The target is a CHAP domain-containing protein.

Target sequence: MATARILLCMFFLAFVGRSGLPGSNTVKNDTETLIAIAQSQIGVREVNGNNDGPEVEAYLAVADLKKGEPWCAAFLSWIFKQAGYQQPRTGWSPALFPEARWVKAPSRGLVFGIYFPALKRIAHCGMVERLKGSWLVCIEGNTNINGSREGDGVYRKLRHVKTIYRYANWMNNKKKKGVLR

Starting minibinder sequence: QEMTKEEKEEFLEKITSDKDEDNEEFYELLQEAYDKVFSKEGLIDFTDELDEEELDELLEKLVLAAYKLYKKR

The two are predicted to dock like this:
Amino acid sequence: MATARILLCMFFLAFVGRSGLPGSNTVKNDTETLIAIAQSQIGVREVNGNNDGPEVEAYLAVADLKKGEPWCAAFLSWIFKQAGYQQPRTGWSPALFPEARWVKAPSRGLVFGIYFPALKRIAHCGMVERLKGSWLVCIEGNTNINGSREGDGVYRKLRHVKTIYRYANWMNNKKKKGVLR
Amino acid sequence: QEMTKEEKEEFLEKITSDKDEDNEEFYELLQEAYDKVFSKEGLIDFTDELDEEELDELLEKLVLAAYKLYKKR
């Protein structure tokens, strides 16, 4: 079980390092690289169920947080760091959705957020892997297979588009040199 | 009666397959179930009162119910 995940991670990391499209750092490397990195983490679990364990702590460390903190946003930050991005770096889900990055429609590689009325903010987030009609296949940290409130790992989940409060595009962080001018 | 964690993981792998022929019938059943639950006037009002987390939980139960129907075929 752990051995198979380690091998998968090593395989995906080797693949990530072989981008074949010169002059286009952000578009093609971004989406498929991000998804492959997220996929490699499916099956990660907390050790004691208290936002802990070596993988979870590695995610949290990307956001300068220690074990015990909620880690869904830190997991996304970790994914983007592994893919070579300088941002995002946050463990705070609302910080993943600045207005400049909002996108109305789901697509592969977007970050999504779920609004919690009791908290009056986005309090959970993940990555869109693909669409199946009005349903999204998502990869998420700090969630579980049974429900949305208590998390113990990294899972692939099916979510209806009506349950998503916001999408954000972080893949366009790396613009080509000279495009902005 | 209830699916084990392993059975749920196998189910999710099958329905998230990128081969549409593996799960096309499941998504047809899921859409039917969704329409029966959410297109009624009373259910529309009821779902408008749910927060996104509660709606998500309800929809996950719907997905599992659709899977049970799918397996009977």
């Amino acid at each position: 079980m752990a051995t198979a995940r380690i091998l998968l991670c090593m395989f995906f990391l080797a693949f990530v390092g072989r981008s074949g499209l010169p002059g286009s750092n952000t578009v093609k490397n971004d989406t498929e690289t991000l998804i492959a990195i997220a996929q490699s983490q499916i099956g990660v679990r907390e050790v004691n169920g208290n936002n802990d364990g070596p993988e979870v702590e590695a995610y949290l460390a990307v956001a300068d947080l220690k074990k015990g903190e909620p880690w869904c946003a830190a997991f996304l930050s970790w994914i983007f760091k592994q893919a070579g991005y300088q941002q995002p770096r946050t463990g705070w889900s609302p910080a993943l959705f600045p207005e400049a990055r909002w996108v109305k429609a789901p697509s592969r590689g977007l970050v999504f957020g779920i609004y919690f009325p009791a908290l009056k903010r986005i309090a959970h987030c993940g990555m869109v892997e693909r669409l199946k009609g009005s349903w999204l296949v998502c990869i998420e940290g700090n969630t579980n297979i049974n429900g949305s409130r208590e998390g113990d790992g990294v899972y692939r989940k099916l979510r209806h588009v009506k349950t998503i409060y916001r999408y954000a595009n972080w893949m366009n962080n790396k613009k080509k040199k000279g495009v902005l001018r | 009666q209830e699916m084990t964690k392993e059975e749920k993981e196998e189910f999710l792998e099958k329905i998230t397959s990128d081969k549409d022929e593996d799960n096309e019938e499941f998504y047809e059943l899921l859409q039917e179930a969704y329409d029966k639950v959410f297109s009624k006037e009373g259910l529309i009002d009821f779902t408008d009162e749910l927060d996104e987390e509660e709606l998500d939980e309800l929809l996950e139960k719907l997905v599992l119910a659709a899977y049970k129907l799918y397996k009977k075929r």

Every structure and every change in binding described here is a computed prediction, not a measurement.

## Round 1: position 59

Problem: Binder Leu59, in helix 3, rests against target Trp135 and Thr163. What does Leu59→Ile do?

Solution: The change is predicted to be helpful and becomes the baseline, the design on which further changes are made. Ile59 keeps only the contact with target Trp135, but binder Gln31 gains a hydrogen bond to that tryptophan, and binder Asp18 and Asp51 form salt bridges with target Arg130 and Arg149. Isoleucine branches closer to the backbone, which may let the helices settle differently.

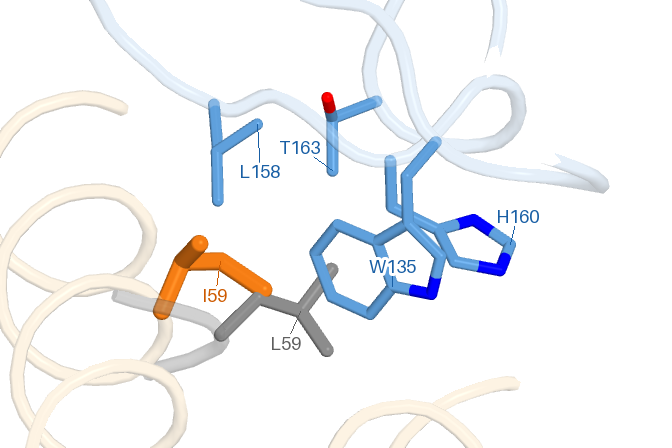
Leu59→Ile, with the old side chain gray, the new one orange, and target Trp135, Leu158, His160 and Thr163 blue. The close-ups each come from a single predicted structure, whose polar contacts are dashed; the text follows the consensus of the predictions, so the two can differ.

## Round 2: positions 9, 30 and 51

Problem: Binder Glu9 pairs with target Arg45 and touches target Tyr155, binder Leu30 lies against target Trp135, and binder Asp51 pairs with target Arg149. How does Glu9→Asp + Leu30→Phe + Asp51→Gln fare?

Solution: The set is predicted to be very harmful and is dropped. The binder cannot be placed reliably, so its new contacts are unknown. Weakened salt bridges or crowding at target Trp135 could be responsible.

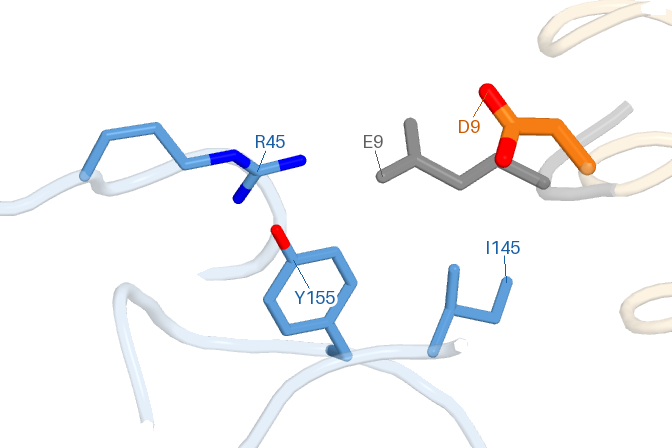
Glu9→Asp, overlaid on the earlier pose, beside target Arg45, Ile145 and Tyr155.

## Round 3: position 55

Problem: In helix 3, binder Leu55 touches target Thr163. What follows from Leu55→Tyr?

Solution: The predicted effect is harmful, so leucine stays. Tyr55 still meets target Thr163 and adds a hydrogen bond to the backbone of target His160. Binder Glu52 trades its contact with target Phe116 for a salt bridge to target Lys157, while binder Val63 leaves target Leu158. The long side chain may disturb packing along the helix.

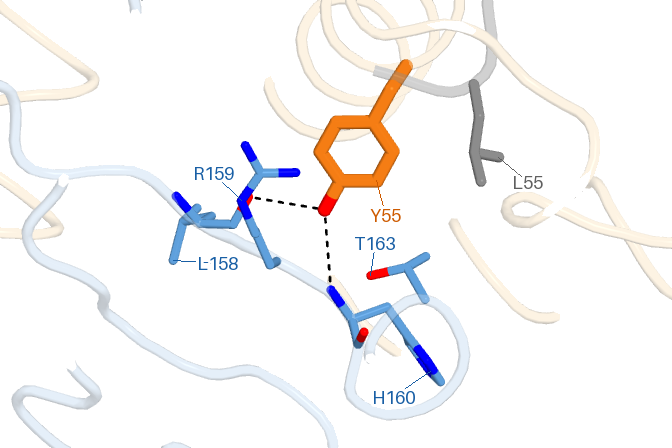
Leu55→Tyr among target Leu158, Arg159, His160 and Thr163.

## Round 4: positions 9, 27 and 60

Problem: Binder Glu9 pairs with target Arg45, and binder Tyr27, in helix 2, lies across target Lys132, Trp135 and Leu158. Binder Glu60 only grazes the target. What happens with Glu9→Lys + Tyr27→Glu + Glu60→Asp?

Solution: Together they are predicted to be harmful, and the baseline stands. The binder shifts, with neither Lys9 nor Asp60 holding a contact. Binder Glu27 touches target Lys132 and Gly133 but misses the two hydrophobic residues. Losing the ring is a plausible cause, as is placing a positive charge near target Arg45.

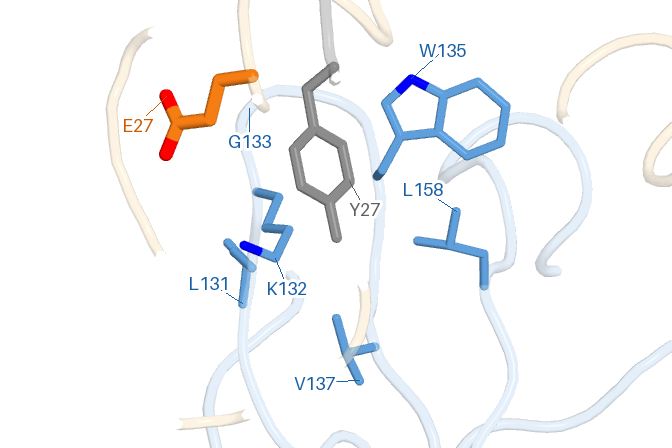
Tyr27→Glu with target Lys132, Gly133, Trp135 and Leu158.

## Round 5: position 55

Problem: Binder Leu55 still sits against target Thr163. How does Leu55→His compare?

Solution: This is predicted to be harmless, leaving the design about level with the baseline, which keeps leucine. His55 makes no lasting contact with the target. That suggests this position's contact is dispensable, and that tyrosine's difficulty came from its greater size.

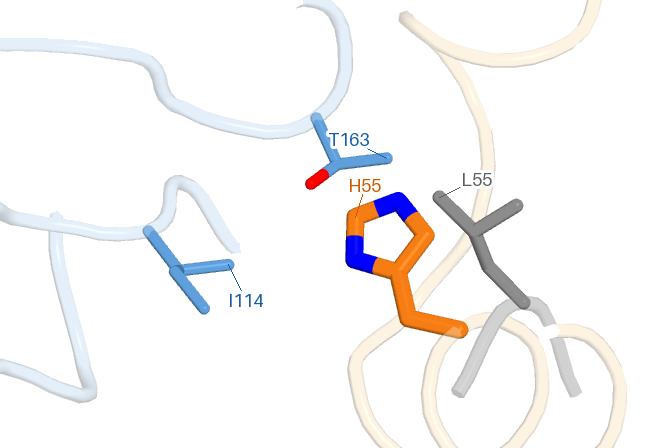
Leu55→His near target Ile114 and Thr163.

## Round 6: position 31

Problem: Binder Gln31, in helix 2, hydrogen-bonds to target Trp135. What is the effect of Gln31→Tyr?

Solution: It is predicted to be very harmful, and glutamine remains. Tyr31 merely brushes target Ile114, and the binder shifts, losing links to target Lys132, Arg149 and Thr163. A bulky ring probably cannot reproduce the hydrogen bond of a slimmer, flexible side chain.

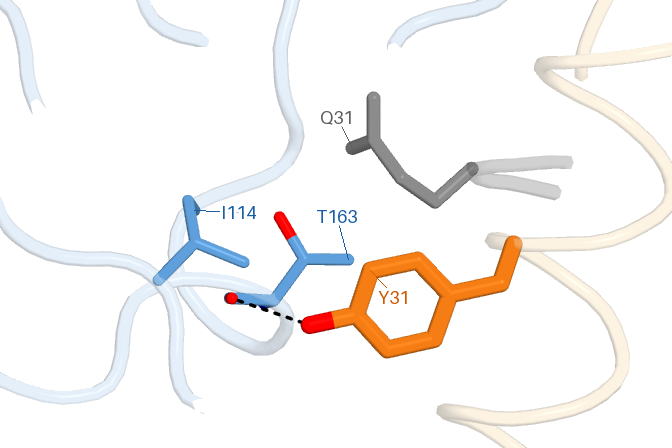
Gln31→Tyr, with the old binder overlaid on the new pose, near target Ile114 and Thr163.

## Round 7: position 34

Problem: Further along helix 2, binder Tyr34 leans on target Trp135 and His160. What comes of Tyr34→Phe?

Solution: Removing the hydroxyl is predicted to be helpful, and Phe34 joins the baseline. It touches the same two target residues, so the contacts alone do not explain the gain. Perhaps the ring does the useful work, while the hydroxyl is costly to shield from water.

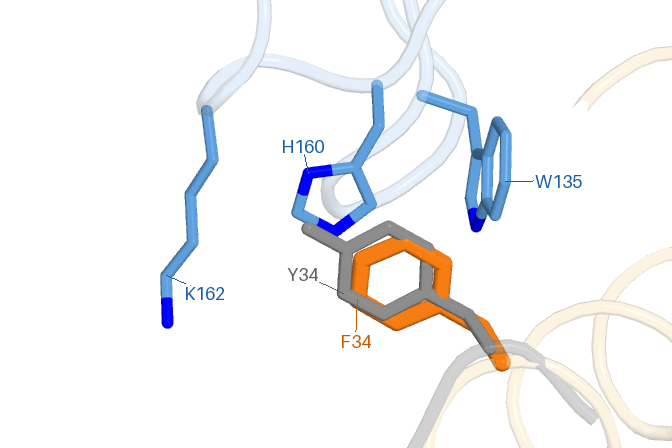
Tyr34→Phe beside target Trp135, His160 and Lys162.

## Round 8: position 38

Problem: Binder Phe38, also in helix 2, has no stable contact with the target. What does Phe38→Glu bring?

Solution: The change is predicted to be very harmful and is not kept. Glu38 finds no target partner either, yet the binder adopts a different pose. Direct contacts offer no explanation, though the change might affect how the binder's own helices pack.

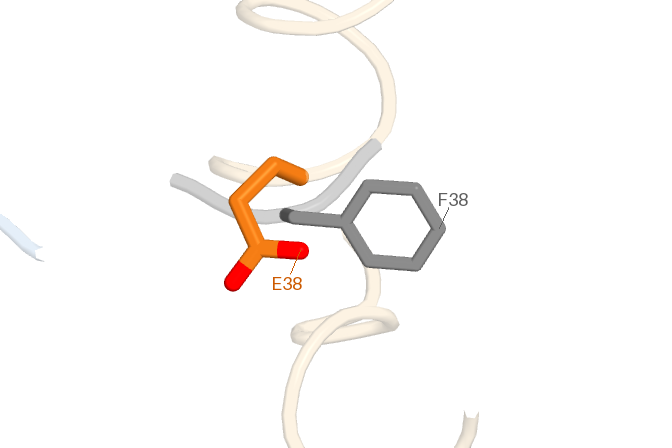
Phe38→Glu, with the old binder overlaid on the new pose and no target residue close enough to draw.

## Round 9: position 26

Problem: Binder Phe26 reaches from helix 2 to target Leu158. How does the design respond to Phe26→Met?

Solution: Methionine is predicted to be very harmful here, so Phe26 stays. Met26 has no lasting hold on the target. The binder shifts and picks up contacts with target Ile145 and Lys132, while binder Lys5 loses several of its own. The rigid ring may brace the interface in a way a flexible chain cannot.

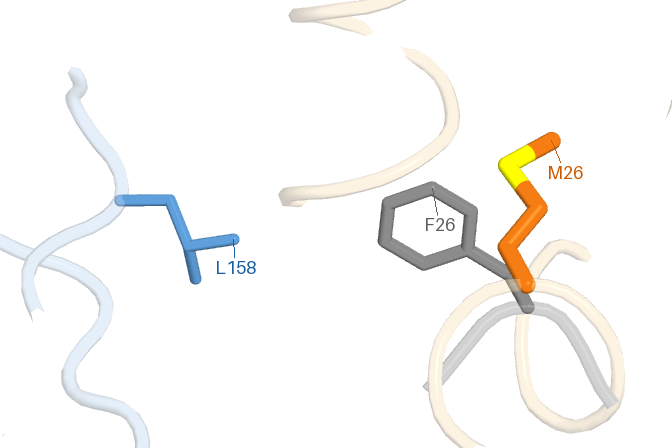
Phe26→Met with target Leu158.

## Round 10: positions 16, 47 and 63

Problem: Binder Thr16, in helix 1, makes a backbone hydrogen bond to target Arg130 and touches target Val137, Arg156 and Leu158. Binder Thr47, in a loop, has no regular target partner, and binder Val63 meets target Leu158. What results from Thr16→Phe + Thr47→Lys + Val63→Ile?

Solution: The combination is predicted to be helpful, and all three are carried forward. Phe16 keeps threonine's contacts and adds target Lys157, binder Ile63 stays on target Leu158, and binder Lys47 remains unengaged. As the pose shifts, binder Asp20 pairs with target Lys132 and binder Lys5 loses contacts. Broader coverage by the new ring is a plausible contributor, but no change is tested alone.

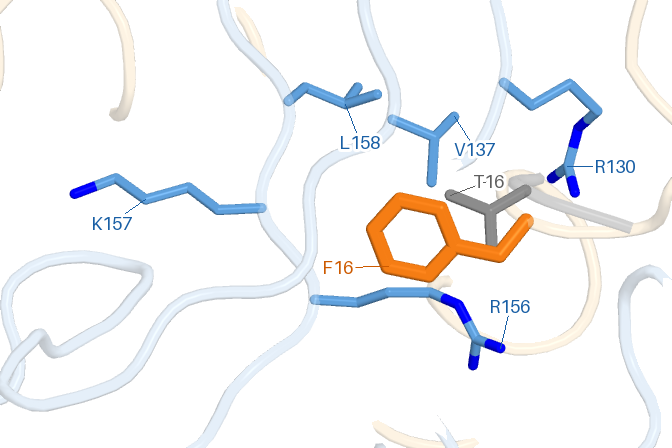
Thr16→Phe, with the old binder overlaid on the new pose, among target Arg130, Val137, Arg156, Lys157 and Leu158.

## Round 11: position 1

Problem: Gln1, at the binder's amino terminus, makes no persistent target contact. What does Gln1→Met do?

Solution: Its predicted effect is very harmful, and the baseline is unchanged. Met1 also holds nothing on the target, but the whole binder sits differently. The contacts do not account for this.

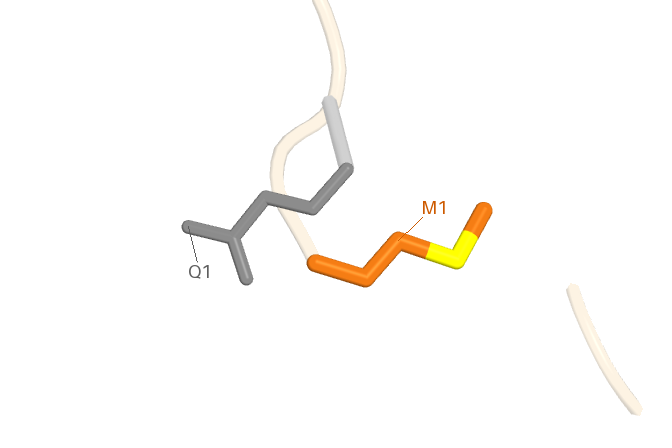
Gln1→Met, with the old binder overlaid on the new pose and no target residue within drawing range.

## Round 12: positions 11, 15 and 17

Problem: In helix 1, binder Phe11 has no stable target contact and binder Ile15 rests on target Leu158. In the next loop, binder Ser17 skims target Arg130 and Lys132. How does Phe11→Asn + Ile15→Trp + Ser17→Asp fare?

Solution: These changes are predicted to be very harmful and are discarded. In a different pose, binder Asp17 pairs with target Lys162, while binder Asn11 and Trp15 have no firm target contact. Tryptophan may be too large for the spot beside target Leu158, or asparagine may weaken the binder's core.

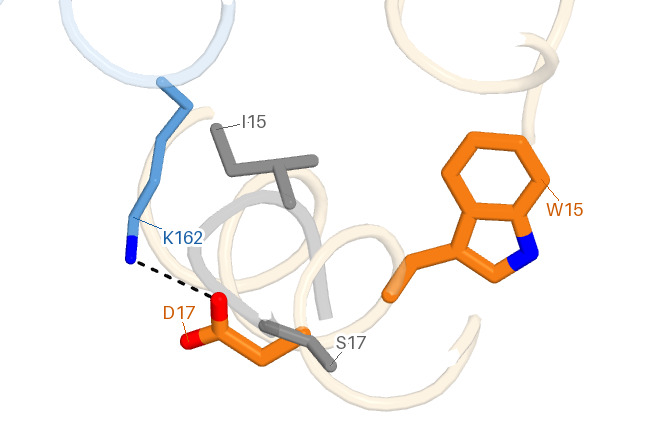
Ile15→Trp + Ser17→Asp, with the old binder overlaid on the new pose, and target Lys162.

## Round 13: positions 1, 31 and 38

Problem: Binder Gln31 hydrogen-bonds to target Trp135, while binder Gln1 and Phe38 have no regular target partners. What happens with Gln1→Met + Gln31→Glu + Phe38→Glu?

Solution: The trio is predicted to be helpful and becomes the baseline, although two of its changes were very harmful alone. Binder Glu31 hydrogen-bonds to target Trp135 and His160, and binder Glu38 forms a salt bridge with target Lys162. The pose shifts and the loop engages: binder Lys47 bonds backbone to backbone with target Lys162, and binder Asp48 meets target Tyr115 and Tyr165. Binder Phe26 leaves target Leu158.

The acids plausibly suit this patch of hydrogen-bond donors and positive charge. Glu31 is never tried alone, so it cannot take sole credit; a change's effect appears to depend on the sequence around it.

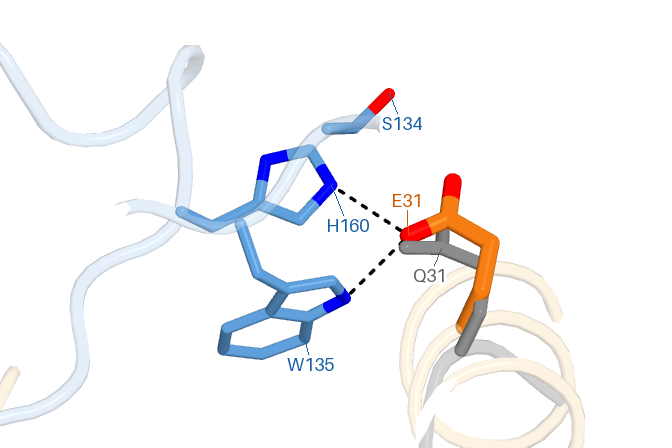
Gln31→Glu beside target Ser134, Trp135 and His160.

## Round 14: position 31

Problem: Binder Glu31 now links target Trp135 and His160. What follows from Glu31→Pro?

Solution: Proline is predicted to be very harmful, so glutamate is retained. The binder takes another pose, with Pro31 only just reaching target Thr163. Proline's side chain cannot make those hydrogen bonds, and it probably distorts helix 2 as well.

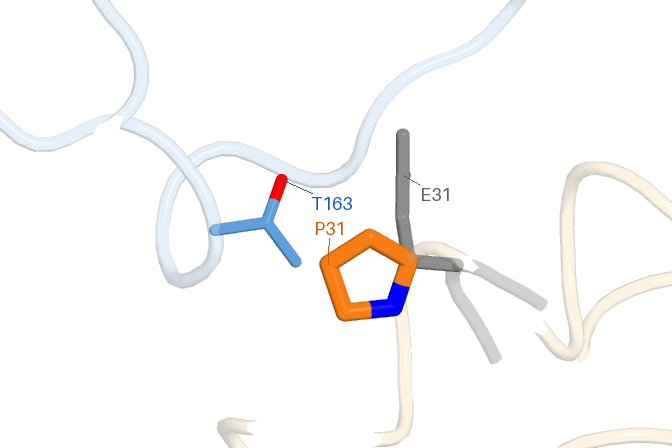
Glu31→Pro, with the old binder overlaid on the new pose, near target Thr163.

## Round 15: positions 47, 48 and 52

Problem: Binder Lys47 bonds to the backbone of target Lys162, and binder Asp48 touches target Tyr115 and Tyr165. In helix 3, binder Glu52 has contacts that include salt bridges to target Lys157 and Arg159. What is the effect of Lys47→Leu + Asp48→Thr + Glu52→Lys?

Solution: The prediction is that they are very harmful, and none is kept. No dependable pose emerges. Lysine at binder position 52 could be repelled by glutamate's former partners, though the loop changes may also contribute.

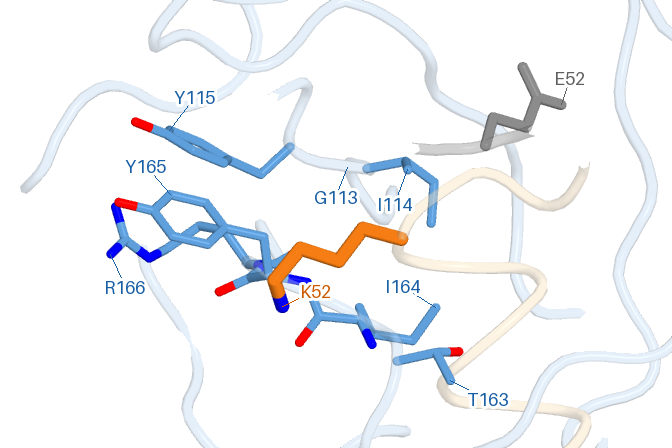
Glu52→Lys, overlaid on the earlier pose, with target Ile114, Tyr115, Thr163, Tyr165 and Arg166.

## Round 16: positions 15, 16 and 34

Problem: Binder Ile15 touches target Leu158, binder Phe16 covers target Val137 and Arg156 through Leu158, and binder Phe34 meets target Trp135, His160 and Lys162. What comes of Ile15→Met + Phe16→Tyr + Phe34→Leu?

Solution: Though each is conservative, together they are predicted to be very harmful, and the baseline holds. Binder Met15 and Tyr16 preserve the old contacts, with tyrosine adding a hydrogen bond to the backbone of target Arg156. Binder Leu34, however, keeps only target His160, which loses its bond to binder Glu31. This points to the missing ring at position 34, without isolating it.

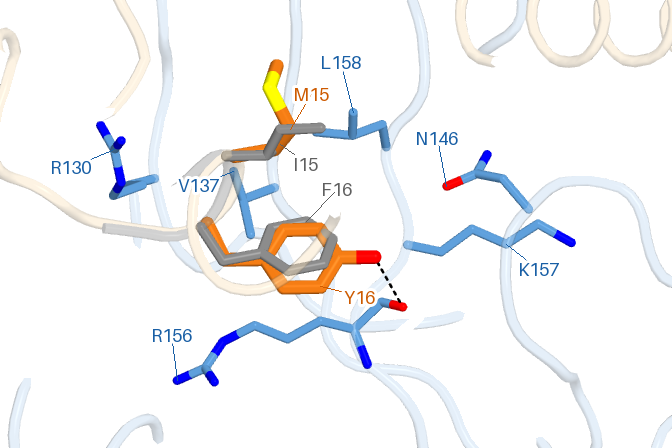
Ile15→Met + Phe16→Tyr among target Arg130, Val137, Arg156, Lys157 and Leu158.

## Round 17: positions 52 and 62

Problem: Binder Glu52 touches target Phe116, hydrogen-bonds to target His124 and Thr143, pairs with target Lys157 and Arg159, and lies near target Glu140. Binder Leu62, also in helix 3, grazes target Trp135. How does Glu52→Asn + Leu62→Val compare?

Solution: The pair is predicted to be helpful and is kept. Binder Asn52 nestles against target Ile114, Phe116 and His124 and hydrogen-bonds to target Arg159, while binder Val62 settles onto target Trp135. Relief from repulsion by target Glu140 may outweigh the lost salt bridges, or the closer packing of valine may supply the gain.

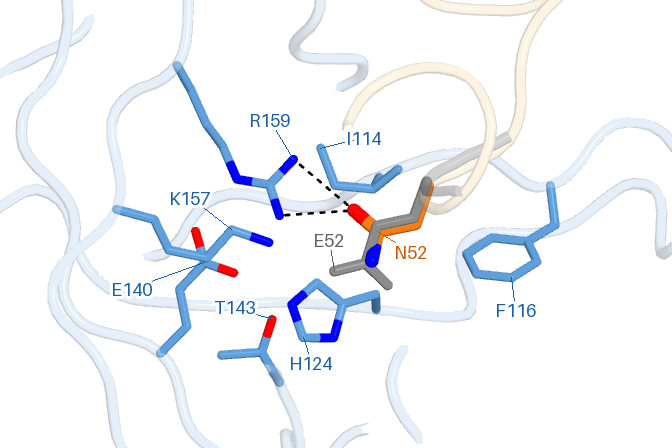
Glu52→Asn with target Ile114, Phe116, His124, Glu140, Lys157 and Arg159.

## What this target wants

The design from round 17 is the best overall, and is predicted to bind far better than the starting one.

Final sequence: MEMTKEEKEEFLEKIFSDKDEDNEEFYELLEEAFDKVESKEGLIDFKDELDNEELDELIEKVILAAYKLYKKR

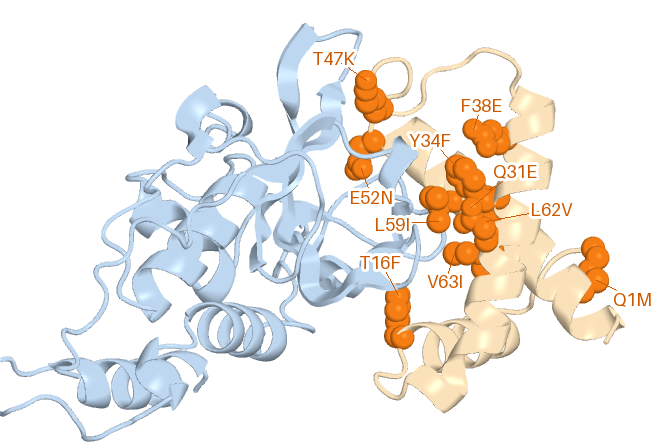
The final complex, with the target pale blue, the binder pale orange, and side chains that differ from the start as orange spheres.

The predictions favor hydrophobic cover over target Trp135 and Leu158. Binder Tyr27, Leu30, Phe34, Ile59 and Val62 surround the tryptophan, while binder Ile15, Phe16 and Leu30 meet the leucine. The clearest evidence supports phenylalanine at binder position 34 and isoleucine at 59, since each was tested alone.

Around that patch, they favor matched polar groups: binder Asp20 and Asn23 at target Lys132, binder Glu31 at target Trp135 and His160, and binder Glu38 at target Lys162. The binder's loop adds a backbone bond to that same lysine, and neutral binder Asn52 appears to suit a site bearing both charges. The changes among these arrived in combinations, so their separate worth is uncertain.

The predictions disfavor tyrosine or proline at binder position 31, tyrosine at 55 and methionine at 26. Less certainly, they argue against removing the rings at binder positions 27 and 34, or placing tryptophan at 15 or lysine at 52. They also suggest avoiding an extra hydrogen bond when it comes at the cost of packing around target Trp135 and Leu158.